# Side-chain substitutions in a minibinder against a Streptomyces MalT-like TPR protein

## The target and its site

The target was a MalT-like TPR region domain-containing protein from Streptomyces, and the sequence used may represent one domain of it. The site comprised a loop leading into a helix, bearing an exposed methionine, an arginine and a tyrosine, together with a neighbouring helix end and loop.

Target sequence: MVLRGISELLRAGRAEEAEAQARTFQGAAGRASGRGDLTNVTAAMLAGRAVLAQGRPAQALCELDGLLAELAEPPSMRHYATSLAVRVNRALALCHLERPSEAETECRDVLNALARITQPSVKVELAALLCLVHALNDQGRHEAAETIARGTLSRAEGEAAMALSCGLVRSLNGQGRHEEALAEARKPAPEHGRGGAGAVGLGAATALHGLGRRTEAEAEARQVLADCEQFLPPGHRRTQQTRELLARITSDKLNTE

Starting binder, 63 residues: MDPDDFVEKVNPEIKEELRKTYAEGKADPEFKKKYPRIYKIFEELLKKMTDFEKELFMRALAQ

Structure prediction before any mutation:
């Protein structure tokens, strides 16, 4: 129940509260059942996710590496399975640190490990595939990212499906396929948490700008920026990306109008 | 039955005999006769596992 509450806070964009609760749980659980107990391991992972969501990826990476060192010889099959989820979170931290090649390697290693398990976690598999799409796009390997995103979308629902669709839009924009990216971005989207604020719109604004539809691109980018500032923590990568896009759009308009 | 639940519920003495059974490829007849239900579940669990999963399971039994 406490661990589920922490996860719900993260989905709601309340990462500071999620971290505080995870750390309180770790203190109490460490005294009662020991640091290596599965629930304490899960709380430590959730603390790392909360740290990452707050825009502190170097700290998240450091803590997740420490947790993985403690799991190097997992005492149960559930501990091993949890270690794979920890590795996906580590890979995401690497992406935020602009180390996408390392993130790609981690995601592929997790997917290979899942293939050695009779009943692998679908949730962990989808998270690894999503992170892999993100890492490939960060490397400019947009065709590879597109292939994985399209192949994975049929298996995903809710927030995962939206995140994969955003990855697909990014891959299409990266290939200069802006009409296709815009069409994908404008498909009806499932409801998403605060952490997804502005993701679809950033893709749409990027596509509109690539098509030379500068007035529409500016309007979309300004709406995306407002959403990012309202719902995302300070210094969020998407907010910065949107500011940079808006700056490019407005510079282009000045120089051509 | 979940393999980790099985490990949790079985007495440490029996865990050691199960590890010996796996390592030797044969059960001690006296232990198998005394604990037929536990050995049946153990054998059923092993049938469903990859070699990699069996190694994780034996490590869990050693805890």
């Amino acid at each position: 129940m406490v661990l589920r509450g922490i996860s719900e806070l993260l989905r709601a964009g309340r990462a500071e509260e999620a971290e505080a609760q995870a750390r309180t749980f770790q203190g109490a659980a460490g005294r009662a059942s020991g640091r290596g107990d599965l629930t304490n391991v899960t709380a430590a992972m959730l603390a790392g996710r909360a740290v990452l969501a707050q825009g502190r990826p170097a700290q998240a990476l450091c803590e997740l590496d420490g947790l993985l060192a403690e799991l190097a010889e997992p005492p149960s099959m559930r501990h091993y399975a949890t270690s794979l989820a920890v590795r996906v979170n580590r890979a995401l931290a690497l992406c935020h640190l602009e180390r996408p090649s390392e993130a790609e390697t981690e995601c592929r290693d997790v997917l290979n490990a899942l293939a050695r398990i009779t009943q692998p976690s679908v949730k962990v598999e989808l998270a690894a595939l999503l992170c892999l799409v993100h890492a490939l796009n960060d490397q400019g390997r947009h065709e590879a990212a597109e292939t994985i995103a399209r192949g994975t979308l049929s298996r995903a629902e809710g927030e995962a499906a939206m995140a994969l669709s955003c990855g697909l839009v990014r891959s299409l924009n990266g290939q200069g396929r802006h009409e296709e990216a815009l069409a994908e971005a404008r498909k009806p989207a499932p409801e998403h948490g605060r952490g997804g604020a502005g993701a679809v719109g950033l893709g749409a604004a990027t596509a509109l700008h690539g098509l030379g539809r500068r007035t529409e691109a500016e309007a979309e980018a300004r709406q995306v920026l407002a959403d990012c500032e309202q719902f995302l923590p300070p210094g969020h990568r998407r907010t910065q990306q949107t500011r940079e896009l808006l700056a490019r759009i407005t510079s282009d308009k000045l120089n051509t109008e | 039955m979940d393999p980790d639940d099985f490990v949790e519920k079985v007495n440490p003495e029996i865990k050691e005999e199960l590890r010996k059974t796996y390592a030797e490829g044969k059960a001690d007849p006296e232990f198998k006769k005394k604990y037929p239900r536990i050995y049946k579940i153990f054998e059923e669990l092993l049938k469903k596992m990859t070699d990699f999963e069996k190694e994780l399971f034996m490590r869990a039994l050693a805890q």

All structures and changes in binding described here were predicted by computation, and none was measured.

In the starting model, the binder's N-terminal residues met target Met77 and Arg78. Its fifth helix and the flanking loops covered target Pro74, Pro75, Met77, Tyr80 and Arg116 to Thr118. Every variant was made by substitution in the best binder so far, termed the incumbent, and was compared with it.

## The fifth helix and its surroundings

In M49A+L56E, the substitutions replaced binder Met49, a loop residue lying against target Met77, and Leu56, which rested on target Tyr80 from the fifth helix. The variant's predicted affinity for the target decreased sharply, and the starting design remained the incumbent. No reliable bound arrangement emerged. Alanine probably withdrew nonpolar cover from the methionine, while glutamate brought a charge against an aromatic ring, but the two effects could not be separated.

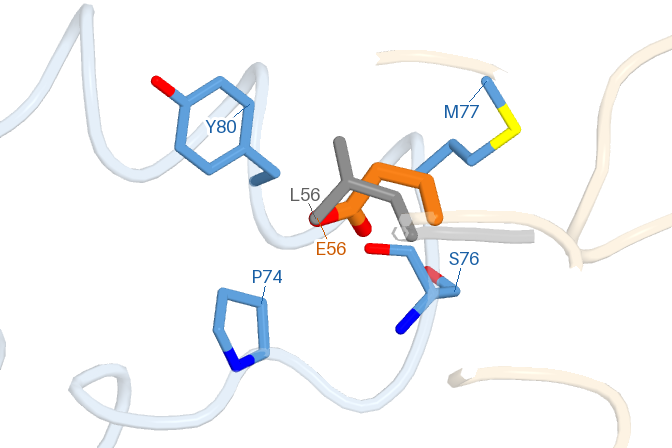
L56E laid onto the earlier design's pose near target Pro74, Ser76, Met77 and Tyr80, with the old side chain gray, the new one orange and target residues blue. Each close-up shows one of several predicted models, with close polar atoms joined by dashes; the text goes by what most predictions agree on, which may be fewer bonds.

I14V+E53D shortened two binder side chains. Ile14, in the second helix, had no persistent target contact. Glu53, in the fifth, packed against target Met77, Ile117 and Thr118 and hydrogen-bonded to Thr118, including its backbone. The pair improved modelled binding and became the incumbent. Asp53 kept the glutamate's contacts, and the backbone of binder Thr50 gained a hydrogen bond to target Thr118. The shorter acid may have let the adjoining loop settle closer, although a contribution from Val14, still out of contact, could not be excluded.

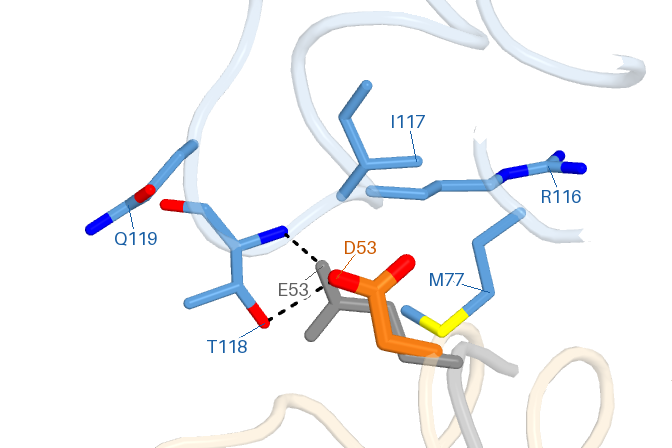
E53D beside target Met77, Arg116, Ile117, Thr118 and Gln119.

L56H+R59E+Q63K altered the binder's C-terminal stretch, where Leu56 lay on target Tyr80, Arg59 grazed target Pro74, and Gln63 rested on target Pro75. The combination was expected to weaken binding greatly and was discarded. The binder could not be placed with confidence. Histidine is more polar than leucine and may have suited the tyrosine surface poorly, though the two accompanying changes of charge could also have been responsible.

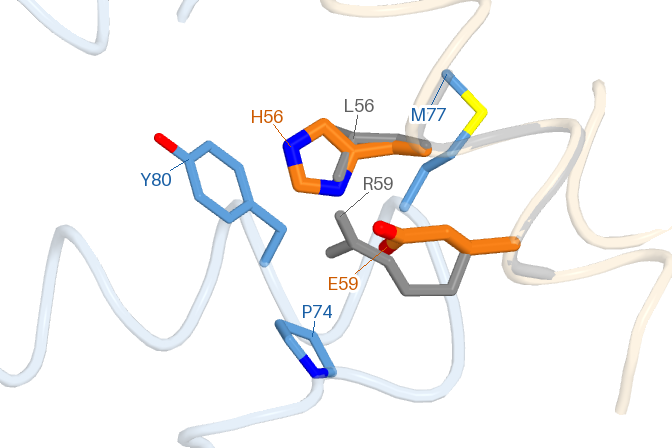
L56H and R59E laid onto the earlier design's pose, with target Pro74, Met77 and Tyr80.

P3S+D53E replaced Pro3, which packed against target Met77 from the first helix, and restored glutamate in place of Asp53, the partner of target Met77, Ile117 and Thr118. Predicted affinity fell, so the incumbent stood. Ser3 made only marginal contact with Met77, and binder Phe57 lost that residue, although Leu56 now reached it. Glu53 retained the aspartate's contacts, but the bond from the Thr50 backbone to target Thr118 disappeared. This supported a link between that bond and the shorter acid, while poorer burial of Met77 may have added to the loss.

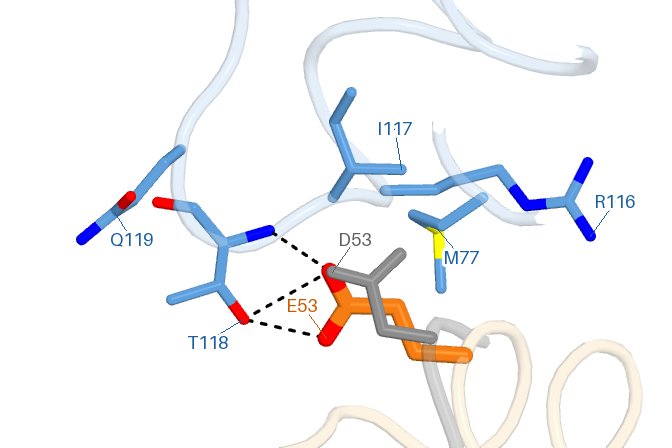
D53E in the P3S+D53E variant, beside target Met77 and Arg116 to Gln119.

E44K+D53E+R59D again lengthened Asp53 at target Thr118. It also reversed the charges of Glu44, a fourth-helix residue without lasting target contact, and Arg59, which brushed target Pro74. These substitutions markedly weakened computed binding and were not kept. The binder shifted on the target, Asp59 made no regular contact, and Lys44 stayed clear. Glu53 held its local contacts, but Thr50 again lost its bond to Thr118, and binder Asp4 lost a salt bridge with target Arg78. The larger penalty suggested a cost beyond that of glutamate alone.

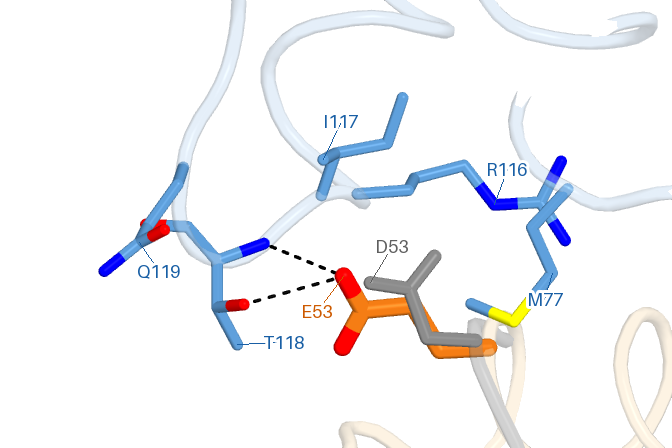
D53E in the E44K+D53E+R59D variant, with target Met77 and Arg116 to Gln119.

L56F+F57A enlarged Leu56, on target Tyr80, and truncated the adjacent Phe57, on target Met77. The pair was expected to impair binding severely and was set aside. No dependable complex was obtained. Both new residues were hydrophobic, so shape was a plausible cause: a ring at position 56 might crowd the tyrosine without filling the space vacated beside the methionine.

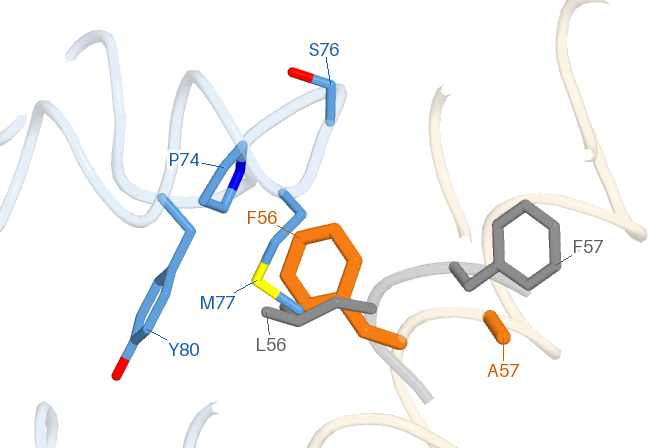
L56F and F57A near target Pro74, Ser76, Met77 and Tyr80.

## The polar contacts at Arg78 and Thr118

D4N+A60R changed opposite ends of the binder. Asp4, in the first helix, packed against target Met77 and Arg78, hydrogen-bonded to their backbone and formed a salt bridge with Arg78. Ala60, in the fifth, lightly touched target Pro75 and Ser76. Predicted affinity dropped steeply, leaving the incumbent unchanged, and the model gave no trustworthy pose. Asparagine lacks the charge that suits both an arginine and the exposed backbone amides at the start of a helix. Arginine may also have been too large for position 60.

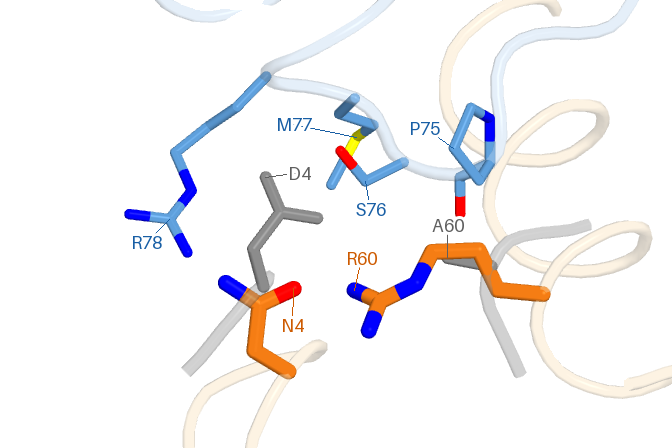
D4N and A60R with target Pro75, Ser76, Met77 and Arg78.

D2E+T50V affected two loop residues. Asp2 formed a salt bridge with target Arg78. Thr50 hydrogen-bonded to the backbone of target Arg116, and both packed against target Thr118 and bonded to it through its own backbone. The pair greatly weakened modelled binding and was rejected. Its position on the target was uncertain. Valine resembles threonine in shape but has no hydroxyl, so it probably forfeited the bond to Arg116. The longer acid at position 2 may have contributed as well.

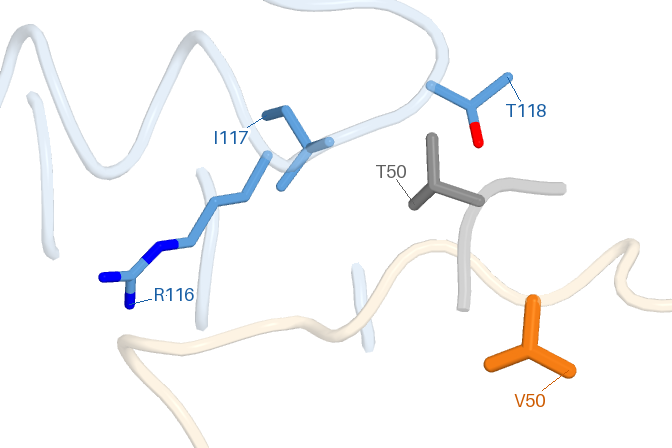
T50V laid onto the earlier design's pose, beside target Arg116, Ile117 and Thr118.

K48S+T50Y+D53S replaced three residues facing target Thr118: Lys48, which skimmed it from the fourth helix, and its hydrogen-bonding partners Thr50 and Asp53. The set was expected to reduce binding substantially and was not adopted. No credible docking resulted. All three replacements carry hydroxyls, but serine lacks aspartate's reach and charge, and tyrosine holds its hydroxyl much farther out than threonine does. The placement of the polar groups therefore probably mattered.

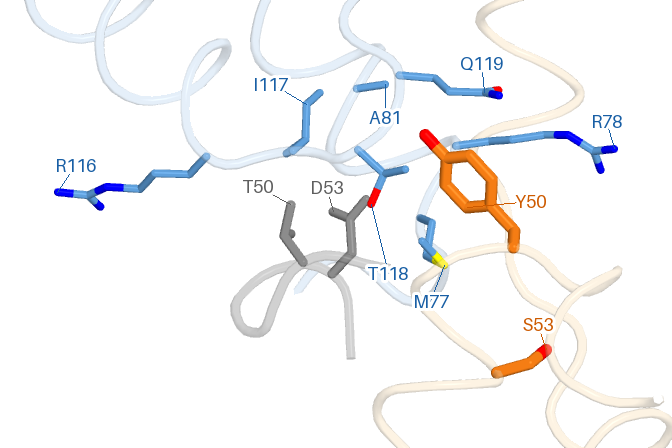
D53S and T50Y laid onto the earlier design's pose, with target Met77, Arg78, Ala81 and Arg116 to Gln119.

T50Y+D53L+L56F substituted the same Thr50 and Asp53, which bonded to the target's Arg116 to Thr118 segment, along with Leu56 on target Tyr80. Computed affinity was far lower, and the incumbent was retained. The binding mode was unresolved. Leucine approximates aspartate's size but cannot hydrogen-bond through its side chain, so it may have left polar groups of Thr118 unsatisfied. Either added ring could also have caused crowding.

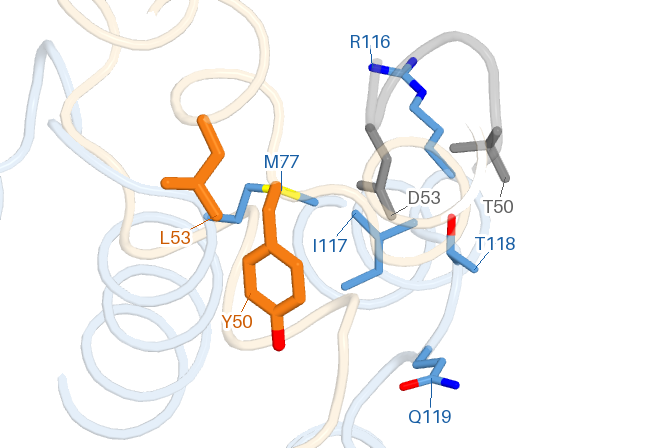
D53L and T50Y laid onto the earlier design's pose, with target Met77 and Arg116 to Gln119.

## The interface edges and the supporting scaffold

F6L+E16K+A60V changed Phe6 and Glu16, in the first and second helices, neither of which consistently met the target, and Ala60, which just reached target Pro75 and Ser76. The combination strengthened predicted binding and became the incumbent. Val60 packed against both target residues, binder Leu56 gained contact with target Met77, and binder Gln63 hydrogen-bonded to the backbone of target Pro74. A small branched side chain plausibly filled a gap that alanine left open and arginine would overfill. Leu6 and Lys16 remained out of contact, but indirect effects were possible.

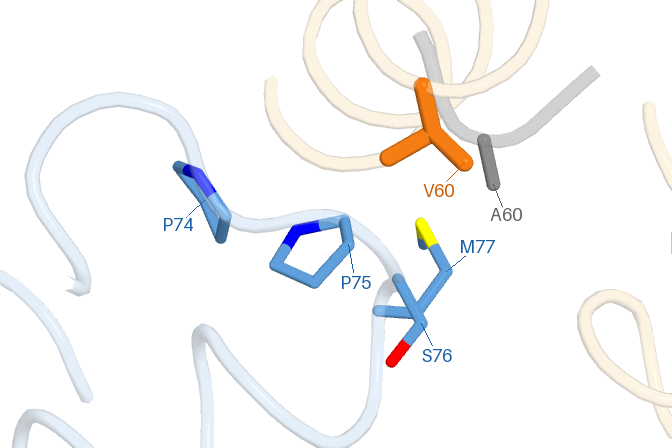
A60V beside target Pro74, Pro75, Ser76 and Met77.

D4Y+T50Y introduced tyrosine at Asp4, which lay against target Ser76 to Arg78 and bonded to the backbone there, and at Thr50, which bonded to target Arg116 and Thr118. A large loss of binding was expected, and neither substitution was carried forward. No well-defined complex was predicted. Both original side chains were short and approached the target backbone closely, a geometry that bulky rings were unlikely to reproduce.

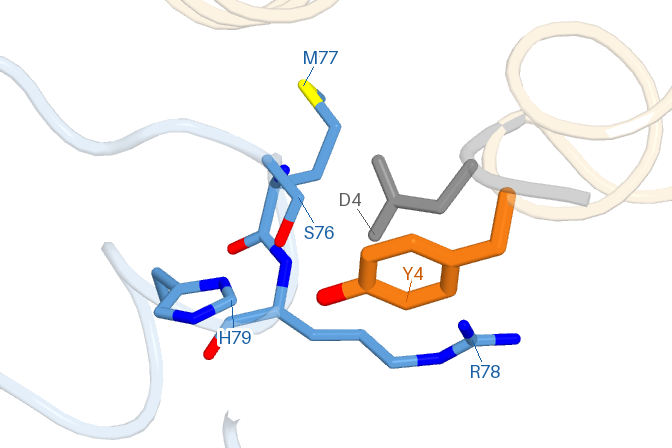
D4Y laid onto the earlier design's pose, with target Ser76, Met77, Arg78 and His79.

D2E+D4P lengthened Asp2, the salt-bridge partner of target Arg78, and replaced Asp4, which bonded to the backbone of target Met77 and Arg78. Modelled affinity decreased greatly, so the incumbent was kept. The variant had no convincing bound pose. Proline offers no hydrogen-bonding side chain and may have distorted the start of the helix. Like asparagine and tyrosine, it removed the carboxylate at position 4, although none of the three was tested alone.

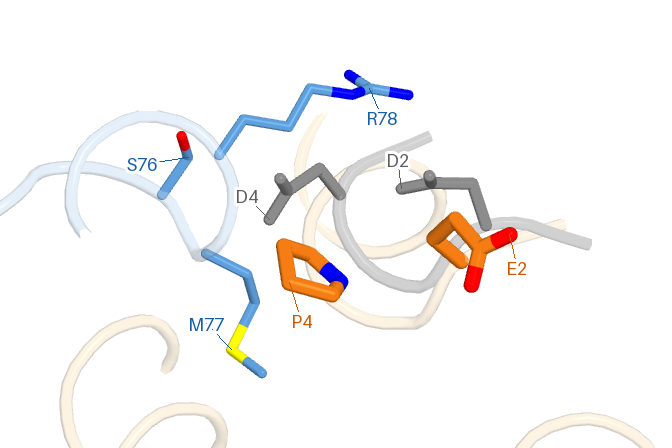
D4P and D2E laid onto the earlier design's pose, beside target Ser76, Met77 and Arg78.

D28P+E43M replaced Asp28, in a loop, and Glu43, in the fourth helix, neither of which had stable target contact. The pair improved computed binding and became the incumbent. The new residues did not engage the target either, so contacts did not explain the gain. A stiffer loop or the removal of two negative charges might have helped.

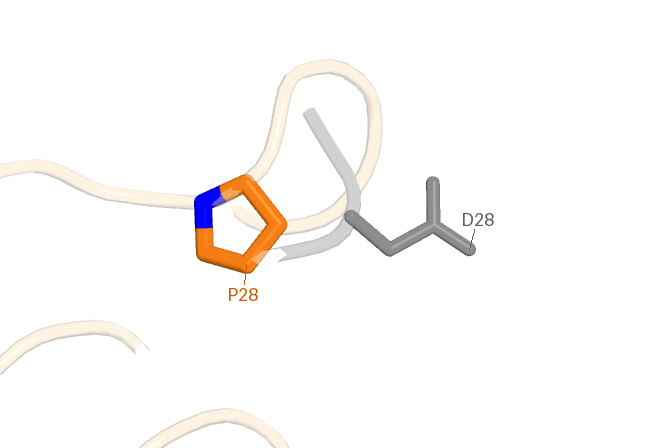
D28P, with no target residue close enough to be drawn.

D53Y+Q63Y replaced Asp53, which packed against target Met77 and Ile117 and bonded to Thr118, and Gln63, which bonded to the backbone of target Pro74. The pair was expected to weaken binding considerably and was dropped. Tyr53 packed against all three of the aspartate's partners and Tyr63 against target Pro75, but neither kept the hydrogen bonds. Binder Thr50 lost its bond to Thr118, and Phe52 lost contact with Ile117. Elsewhere, binder Glu8 gained a salt bridge with Arg78, the Lys48 backbone bonded to Thr118, and Val60 reached Met77. These additions apparently failed to compensate for the lost interactions.

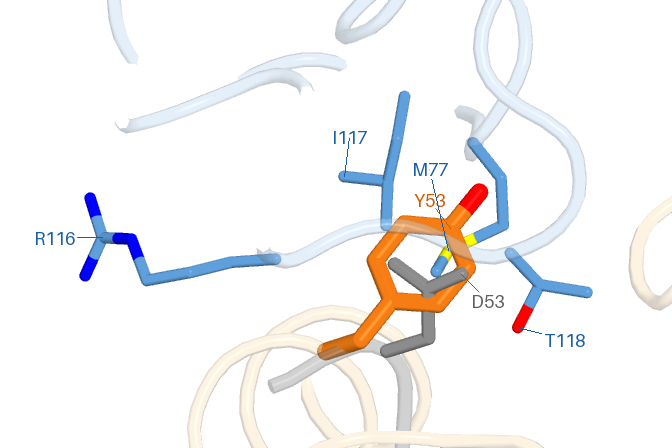
D53Y beside target Met77, Arg116, Ile117 and Thr118.

## The complex as a whole

The best design carried F6L+I14V+E16K+D28P+E43M+E53D+A60V. It was predicted to bind far better than the starting design, with a confidently modelled interface.

Final binder: MDPDDLVEKVNPEVKKELRKTYAEGKAPPEFKKKYPRIYKIFMELLKKMTDFDKELFMRVLAQ

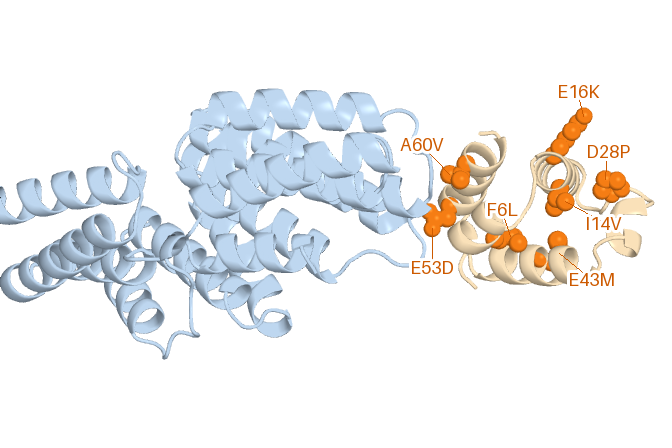
The whole final complex, with the target pale blue, the binder pale orange and the side chains that differ from the start as orange spheres.

Because substitutions were always combined, preferences at single positions remained inferences. The predictions favored short polar side chains where the target exposed its backbone: binder Asp4 at Met77 and Arg78, Thr50 at Arg116, and aspartate in preference to glutamate at position 53, facing Thr118. Binder Asp2 and Asp5 supplied further negative charge around target Arg78, and Gln63 provided a hydrogen bond to target Pro74.

Between these polar contacts, the models favored closely fitted nonpolar packing, with binder Pro3, Leu56 and Phe57 around target Met77, Phe52 and Leu56 on Tyr80, and a compact Val60 against Pro75 and Ser76. They disfavored variants that removed the carboxylate at position 4 or 53, put valine or tyrosine at 50, placed a charged or aromatic residue at 56, or stripped nonpolar cover from target Met77.